Designing a minibinder against a META domain protein

The target is a META domain protein from Pseudomonadota. Its binding site combines a stretch of loop with neighbouring strands and a helix.

Target sequence: MRTSLIMSTLLSLSLLACSGANESMRTEAKQSPQAAAQGDWQLSASDLLDADSIALAPPTLHIEETRISGFDGCNRYMGQLQWQSDARIAITGIAASKMGCESARMAIEIAYLDALHRVTSLQVGVEHLELITDAGERWQFERARPSQSE

Starting binder, 88 residues: METKRQFAEAYRNGNLEEAKELFRELLEQYDNIYLMLEIPRDPSEKYRVFIADEDNDEVEIGVFDTEEEADKFYEFLYDLQQEVEREL

Modelled complex:
């Protein structure tokens, strides 16, 4: 006489669980990492450059389709961004102009371009982008304002 | 764009006087022309020297097996740019 009351409560619980799972599958506002990475970025932190070096001549990163370009601390640089998956990348075809700068700016350029050669991962949000090298070194960027061409 | 391609062809063909005149035309047509050296990831890969404009449209001018060869060519182009700018 005690087993008939338990079956009615289990049936109503299983019907509610199905609705919740479908809502998470229809999050249609998310952007692909490639689309989110487009635009202009400025270096704000690095595992290999201290804050004083970054403040002296912060490198920039412009991403347009599969092309990158910007300021490396001394010179203009360019390259190609190859997406291997949603988070894995390679940067190839890195080229720069060869103007001379003071030694502190040259050191920033050398470190930055070397890091770009070694990048294997890109993580991106609305206001932040992070490049991660094959040694796990992190290079963190903030989205630049459109009027930074000064 | 067409002038950049004509310049690259003139240089590759050894027509250095024509290449100089075309480079002068480039410097007059564009607010910014960048002389670029590609740094390969692997030393067994090639070194590229090219020009690019402010829209990142590029034309390859030379390809070299060593950085030393590419640097000498880059310096030739840089000296040519300085010579042309002194004449303007």
């Amino acid at each position: 006489m005690r087993t008939s009351l338990i079956m009615s409560t289990l049936l109503s619980l299983s019907l509610l669980a199905c609705s919740g799972a479908n809502e998470s599958m229809r999050t249609e506002a998310k952007q692909s990492p490639q689309a989110a990475a487009q635009g202009d970025w400025q270096l704000s932190a690095s595992d290999l450059l201290d804050a004083d070096s970054i403040a002296l001549a912060p490198p920039t990163l412009h991403i347009e389709e599969t092309r990158i370009s910007g300021f490396d601390g001394c010179n203009r640089y360019m390259g190609q961004l190859q997406w291997q998956s949603d988070a894995r990348i390679a940067i190839t075809g890195i080229a720069a102009s060869k103007m001379g700068c003071e030694s502190a700016r040259m050191a920033i350029e050398i470190a930055y371009l070397d890091a770009l050669h070694r990048v294997t991962s890109l993580q991106v949000g609305v206001e932040h982008l992070e490049l991660i090298t094959d040694a796990g070194e992190r290079w963190q960027f903030e989205r630049a304002r459109p009027s930074q061409s000064e | 764009m067409e002038t950049k391609r004509q310049f690259a062809e003139a240089y590759r063909n050894g027509n250095l006087e024509e290449a100089k005149e075309l480079f002068r035309e480039l410097l007059e047509q564009y607010d910014n022309i960048y002389l670029m050296l590609e740094i390969p990831r692997d030393p067994s890969e090639k070194y590229r020297v090219f020009i690019a404009d402010e829209d990142n449209d590029e034309v390859e001018i030379g390809v070299f097996d060593t950085e030393e060869e590419a640097d000498k060519f880059y310096e030739f182009l840089y000296d040519l740019q300085q010579e042309v700018e002194r004449e303007l």

All structures and binding effects described here, however plausible, come from computation rather than measurement.

In the starting design, the binder's first strand runs along the target loop, with binder Leu37 and Ile39 making backbone hydrogen bonds to target Ala96 and Ile94. Its second and third strands lie against target Met78, and its third helix meets target Lys98. Each variant mutates the baseline, meaning the best binder so far, and is compared with it.

Variant 1. Grafting E38F+R41E+D71A onto the baseline is predicted to loosen its grip greatly. Binder Glu38 originally packs against target Gly93 and Ala95, Arg41 hydrogen-bonds to the backbone of target His117, and Asp71 forms a salt bridge with target Lys98. Alanine cannot make that bridge, but the variant has no reliable placement on the target, so the three effects cannot be separated.

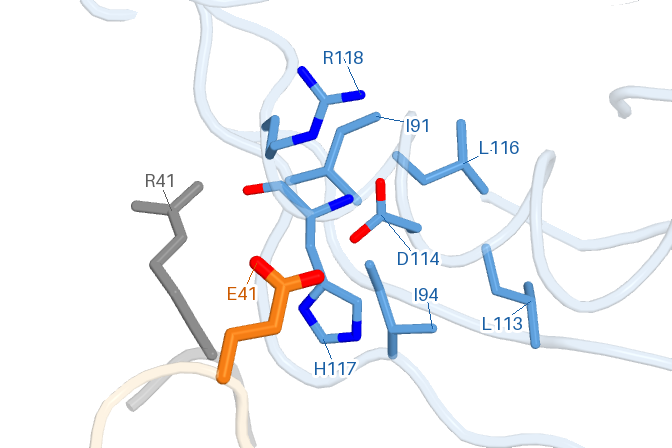
R41E laid onto the baseline's pose near target Asp114, His117 and Arg118, with the old side chain gray, the new one orange and target residues blue. The close-ups each come from a single predicted structure, whose polar contacts are dashed; the text counts only contacts that most of the models share.

Variant 2. For L35Y+R41L, the model expects binding to fall sharply. Binder Leu35 only grazes target Ala96 and Ser97, and tyrosine adds bulk there. Leucine at 41 lacks a side-chain donor for the hydrogen bond to target His117. Either change could matter, and again no dependable complex emerges.

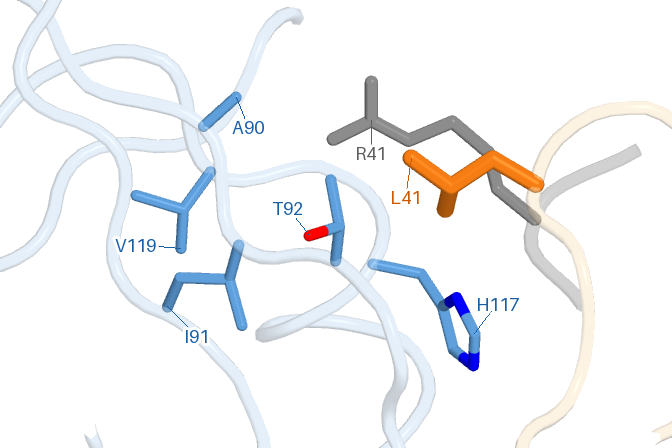
R41L laid onto the baseline's pose near target Ile91, His117 and Val119.

Variant 3. The binder with E54N+Y74L is predicted to underperform the baseline. Binder Leu74 still packs against target Lys98 but, lacking tyrosine's hydroxyl, loses the hydrogen bond to its backbone. Asn54 gives up a marginal contact with target Arg76. A new salt bridge from binder Glu67 to target Lys98 apparently does not compensate.

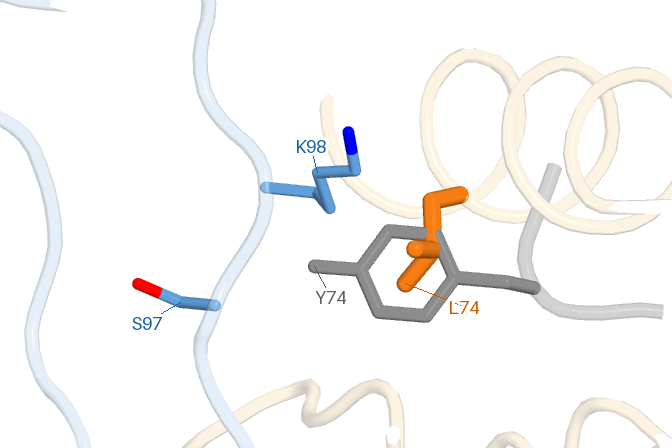
Y74L beside target Ser97 and Lys98.

Variant 4. With L35A+E38Q+I39L+D55A in place, the baseline is expected to remain the better binder. Binder positions 35 and 38 keep their contacts, while Ala55 loses a faint one with target Arg67. Leu39 retains its backbone bond to target Ile94 but not to His117, and binder Asn56 slips off target Met78. These small losses may add up.

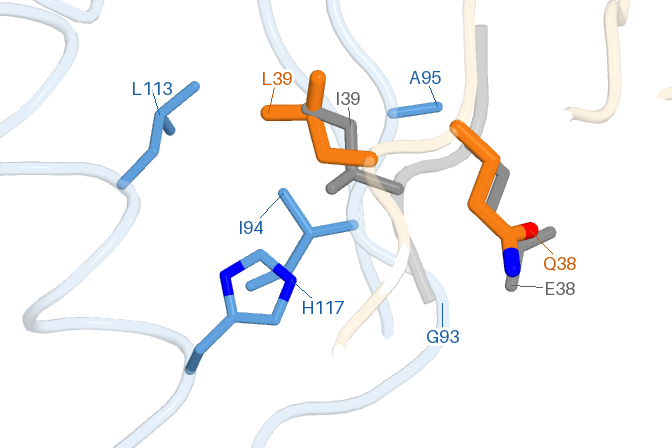
E38Q and I39L among target Gly93, Ile94, Ala95 and His117.

Variant 5. The binder receives L37V+R41E+D55R+E58G. The predicted outcome is essentially no change, and the baseline stays. Binder Val37 preserves the backbone bond to target Ala96 and the packing on Lys98, while positions 55 and 58 have little contact to lose. Glu41 packs against target His117 instead of hydrogen-bonding to it. R41E can thus be tolerated, so it need not explain variant 1.

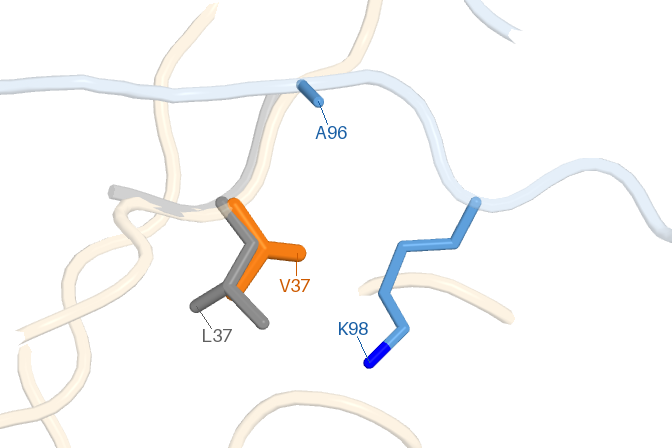
L37V beside target Ala96 and Lys98.

Variant 6. The computed effect of L37F+D71F is to reduce binding severely, leaving no trustworthy pose. Binder Leu37 and Asp71 both contact target Lys98. Two phenylalanines may crowd that lysine, and neither can balance its charge.

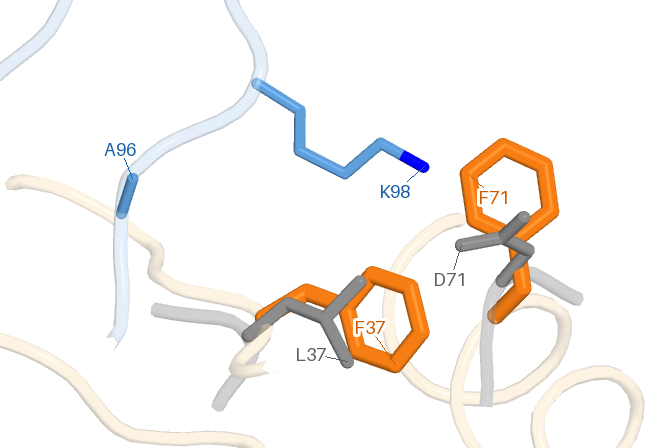
L37F and D71F laid onto the baseline's pose near target Ala96 and Lys98.

Variant 7. Introducing F50K+D71Q greatly weakens the predicted grip, and the binder's placement is uncertain. Lysine brings a charge where binder Phe50 covers the nonpolar target residues Met78 and Ala95. Glutamine at 71 cannot form the salt bridge to target Lys98. Every replacement of binder Asp71 so far accompanies a large decline, though always alongside other mutations.

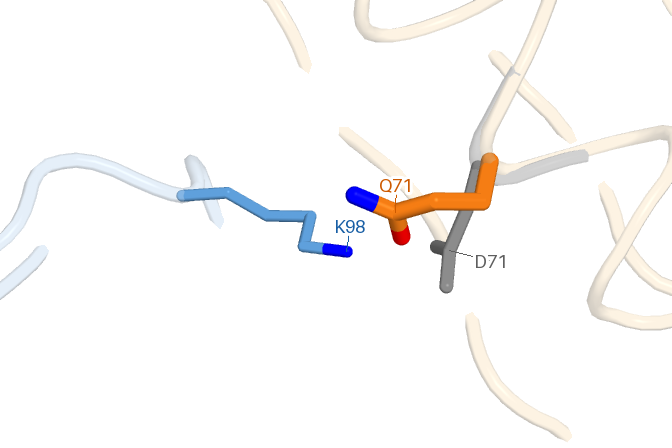
D71Q laid onto the baseline's pose near target Lys98.

Variant 8. For L37E+E58S, the model expects binding to rise, and this becomes the baseline. Binder Glu37 keeps leucine's backbone bond to target Ala96 and packing on Lys98, then adds a salt bridge to the lysine. Ser58 settles against target Met78, which glutamate only brushed. Charge pairing and a closer fit may both contribute.

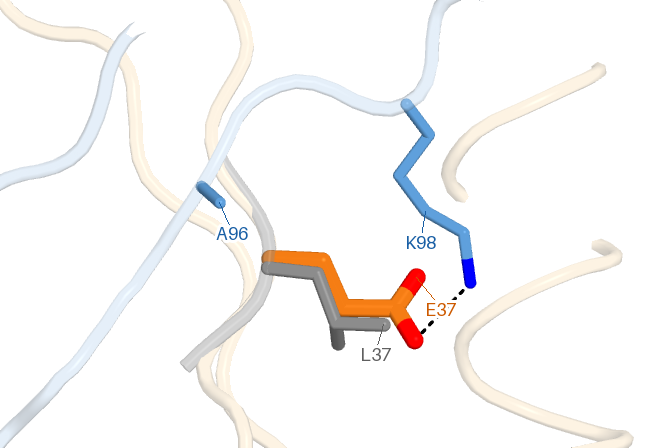
L37E beside target Ala96 and Lys98.

Variant 9. The binder with E38V+R41N is predicted to fall far short of the baseline. Position 38 touches the target loop only lightly before and after. Binder Arg41 packs on target His117 and bonds to its backbone, whereas the shorter Asn41 makes just a hydrogen bond to that histidine. Binder Met36 also leaves target Arg76. These modest changes do not fully explain so large a drop.

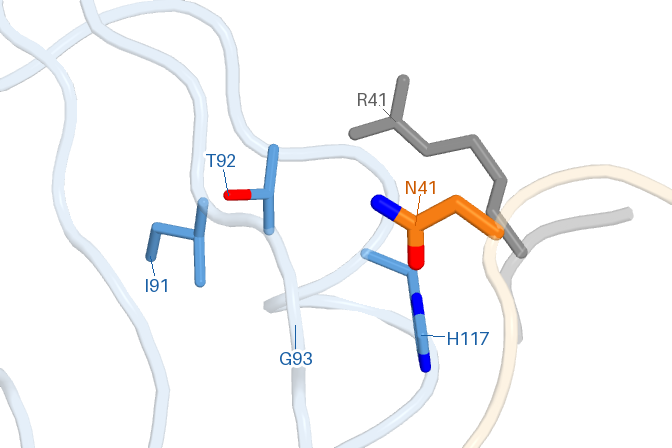
R41N near target Ile91, Gly93 and His117.

Variant 10. With M36L+E38S+D57N+Y74W, the baseline is expected to be outperformed, and all four mutations are carried forward. Binder Trp74 trades tyrosine's hydrogen bond for broader packing across target Ser97, Lys98 and Met99, and binder Tyr78 now reaches Met99 too. Leu36 keeps target Met78 and Ala95 through Ser97 but releases Arg76 and Tyr77. Asn57 forfeits a salt bridge to target Arg67, and Ser38 remains peripheral. The added aromatic packing plausibly outweighs the losses.

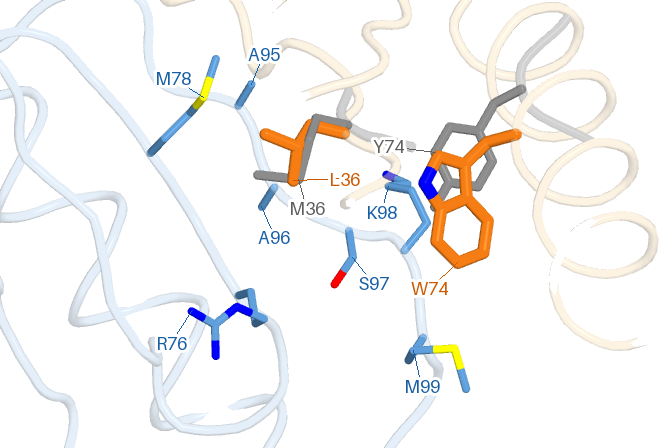
M36L and Y74W along target Met78 and Ala95 through Met99.

Variant 11. The next change is E37F+N56D+Y78F. The predicted outcome is a steep decline. Binder Phe37 keeps the backbone bond but loses the salt bridge to target Lys98, as does the unmutated binder Glu67. Phe78 no longer rests on target Met99. Asp56 gains a hydrogen bond to target Ser69 and a salt bridge to Arg76, which seem insufficient to offset those losses.

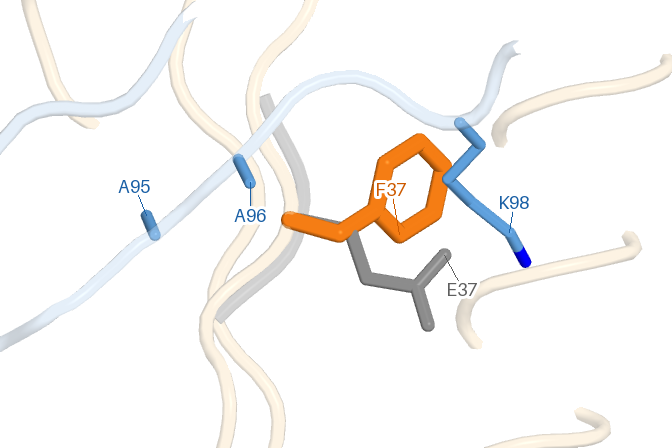
E37F beside target Ala95, Ala96 and Lys98.

Variant 12. The computed effect of E37M+I39T+N56G+W74Y is to reduce binding. Binder Met37 cannot pair with the charge of target Lys98. Thr39 keeps the backbone bond to target Ile94 but loses the packing there and the bond to His117, while Gly56 barely reaches the target. Tyr74 regains its hydrogen bond at the expense of contact with target Ser97 and Met99. The loss is probably shared.

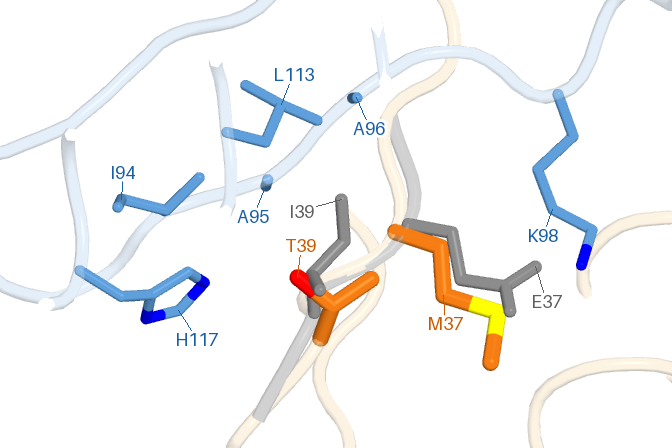
E37M and I39T near target Ile94, Ala96, Lys98 and His117.

Variant 13. Grafting F50Y+N56M onto the baseline tightens its predicted grip, and both mutations are kept. Binder Tyr50 packs on target Met78 as well as Ala95. Where Asn56 only skimmed the target strands, Met56 packs against target Ser69 and Met78 and makes a backbone hydrogen bond to Arg67. Fuller coverage of the nonpolar Met78 is a likely reason for the gain.

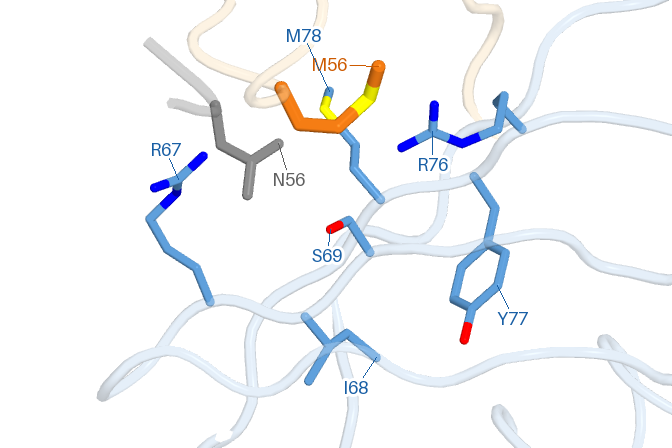
N56M facing target Arg67, Ser69, Arg76 and Met78.

Variant 14. For Q6R+S44K+F76E, the model expects binding to rise, making this the new baseline. None of these binder positions, in the first helix, a loop and the third helix, contacts the target steadily before or after. Binder Met56 gains packing on target Arg76, but the contacts otherwise leave the improvement unexplained.

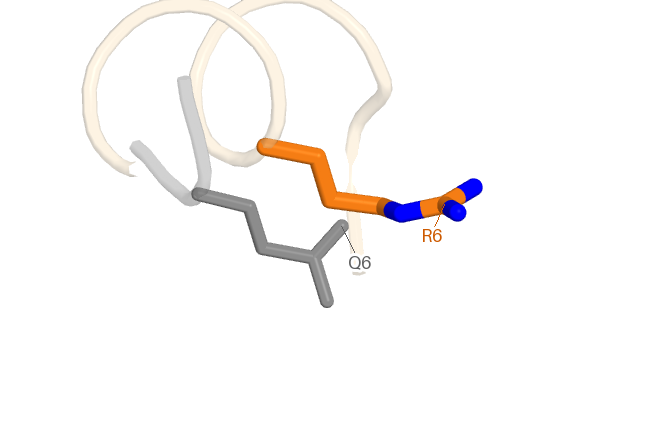
Q6R, with no target residue close enough to be drawn.

Variant 15. The binder with I39L+S58A is predicted to roughly match the baseline, which is retained. Binder Leu39 keeps the backbone bonds to target Ile94 and His117, and Ala58 packs on target Met78 as serine does. The serine hydroxyl therefore seems dispensable, and I39L need not have caused the decline in variant 4.

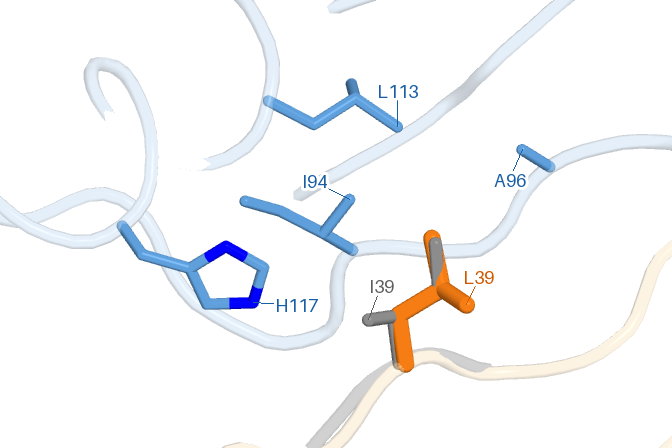
I39L near target Ile94, Leu113 and His117.

Variant 16. With S38E+M56N, the baseline is expected to be much the better binder. Binder Glu38 picks up packing on target Gly93. Asn56 hydrogen-bonds to target Ser69 and Arg76 but loses methionine's packing and the backbone bond to Arg67, and binder Tyr50 lifts off target Met78. Polar contacts appear a poor substitute for covering this surface, although S38E may share responsibility.

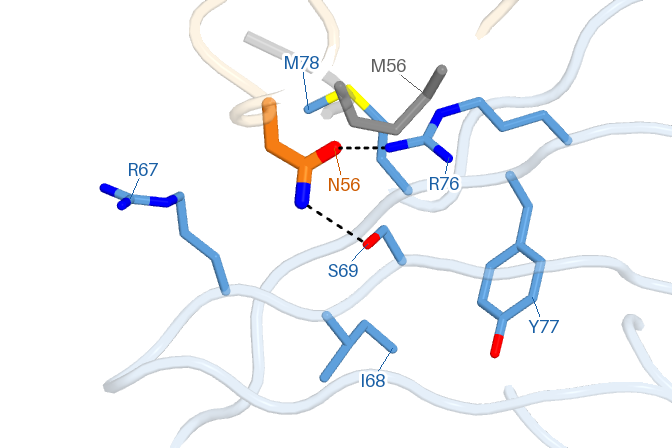
M56N facing target Arg67, Ser69, Arg76 and Met78.

Variant 17. The binder receives L35G+Y50F+S58F+W74R. The predicted outcome is a decline. Binder Phe50 and Phe58 preserve the contacts at their positions, and Gly35 remains peripheral. Arg74 still packs on target Lys98 but sets one positive charge beside another, a likely penalty. Binder Leu36 and Met56 also lose packing on target Ala95 and Arg76, respectively.

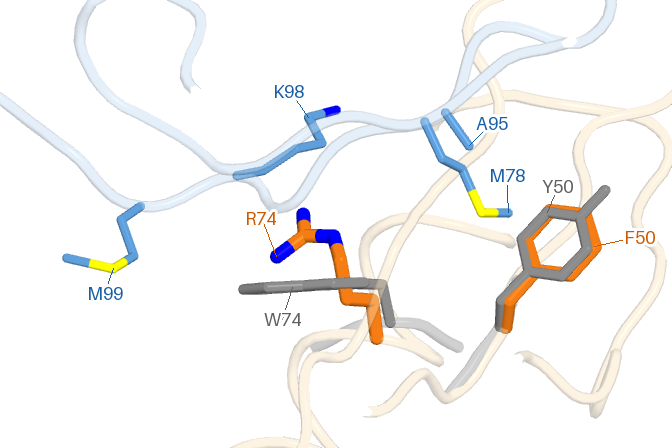
Y50F and W74R near target Met78, Ala95, Lys98 and Met99.

Variant 18. The computed effect of Y50Q+S58E is to reduce binding. Binder Gln50 hardly reaches target Met78 and Ala95, which the aromatic ring covered. Glu58 still packs on target Met78 but places a charge against it. Both mutations plausibly suit this nonpolar patch less well.

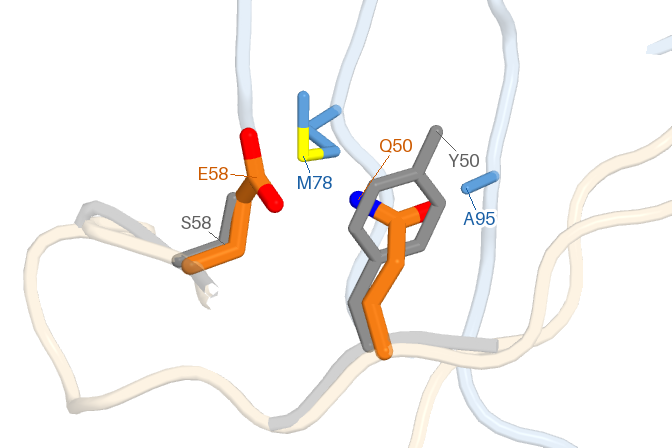
Y50Q and S58E beside target Met78 and Ala95.

The best design overall is variant 14, which accumulates the mutations of variants 8, 10, 13 and 14. It is predicted to bind far better than the starting design, with a confidently modelled interface.

Final binder: METKRRFAEAYRNGNLEEAKELFRELLEQYDNIYLLESIPRDPKEKYRVYIADEDMNSVEIGVFDTEEEADKFWEELYDLQQEVEREL

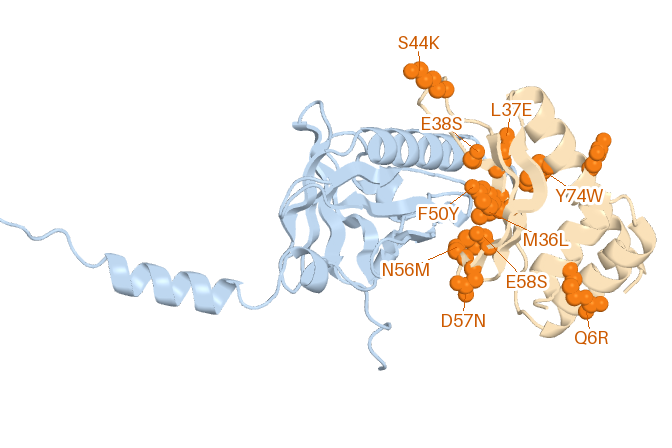
The final complex, with the target pale blue, the binder pale orange and side chains that differ from the start shown as orange spheres.

Because mutations were always combined, the preferences of individual positions are inferences. The predictions favor a binder whose backbone at 37 and 39 pairs with target Ala96 and Ile94, with leucine at 36 packed alongside and isoleucine or leucine at 39. Around target Lys98 they favor acidic side chains at binder positions 37 and 71 and tryptophan at 74, with binder Tyr78 resting on target Met99. Over target Met78 they favor an aromatic ring at binder position 50, methionine at 56 and a small residue at 58. Binder Arg41, which in the final design forms a salt bridge to target Asp114 and packs on His117 and Arg118, is the safest choice at its position, although glutamate is tolerated in one variant.

The predictions argue against removing the binder's acids near target Lys98, placing a positive charge beside that lysine, putting phenylalanine at binder position 37, or exchanging the packing at binder positions 50 and 56 for polar contacts.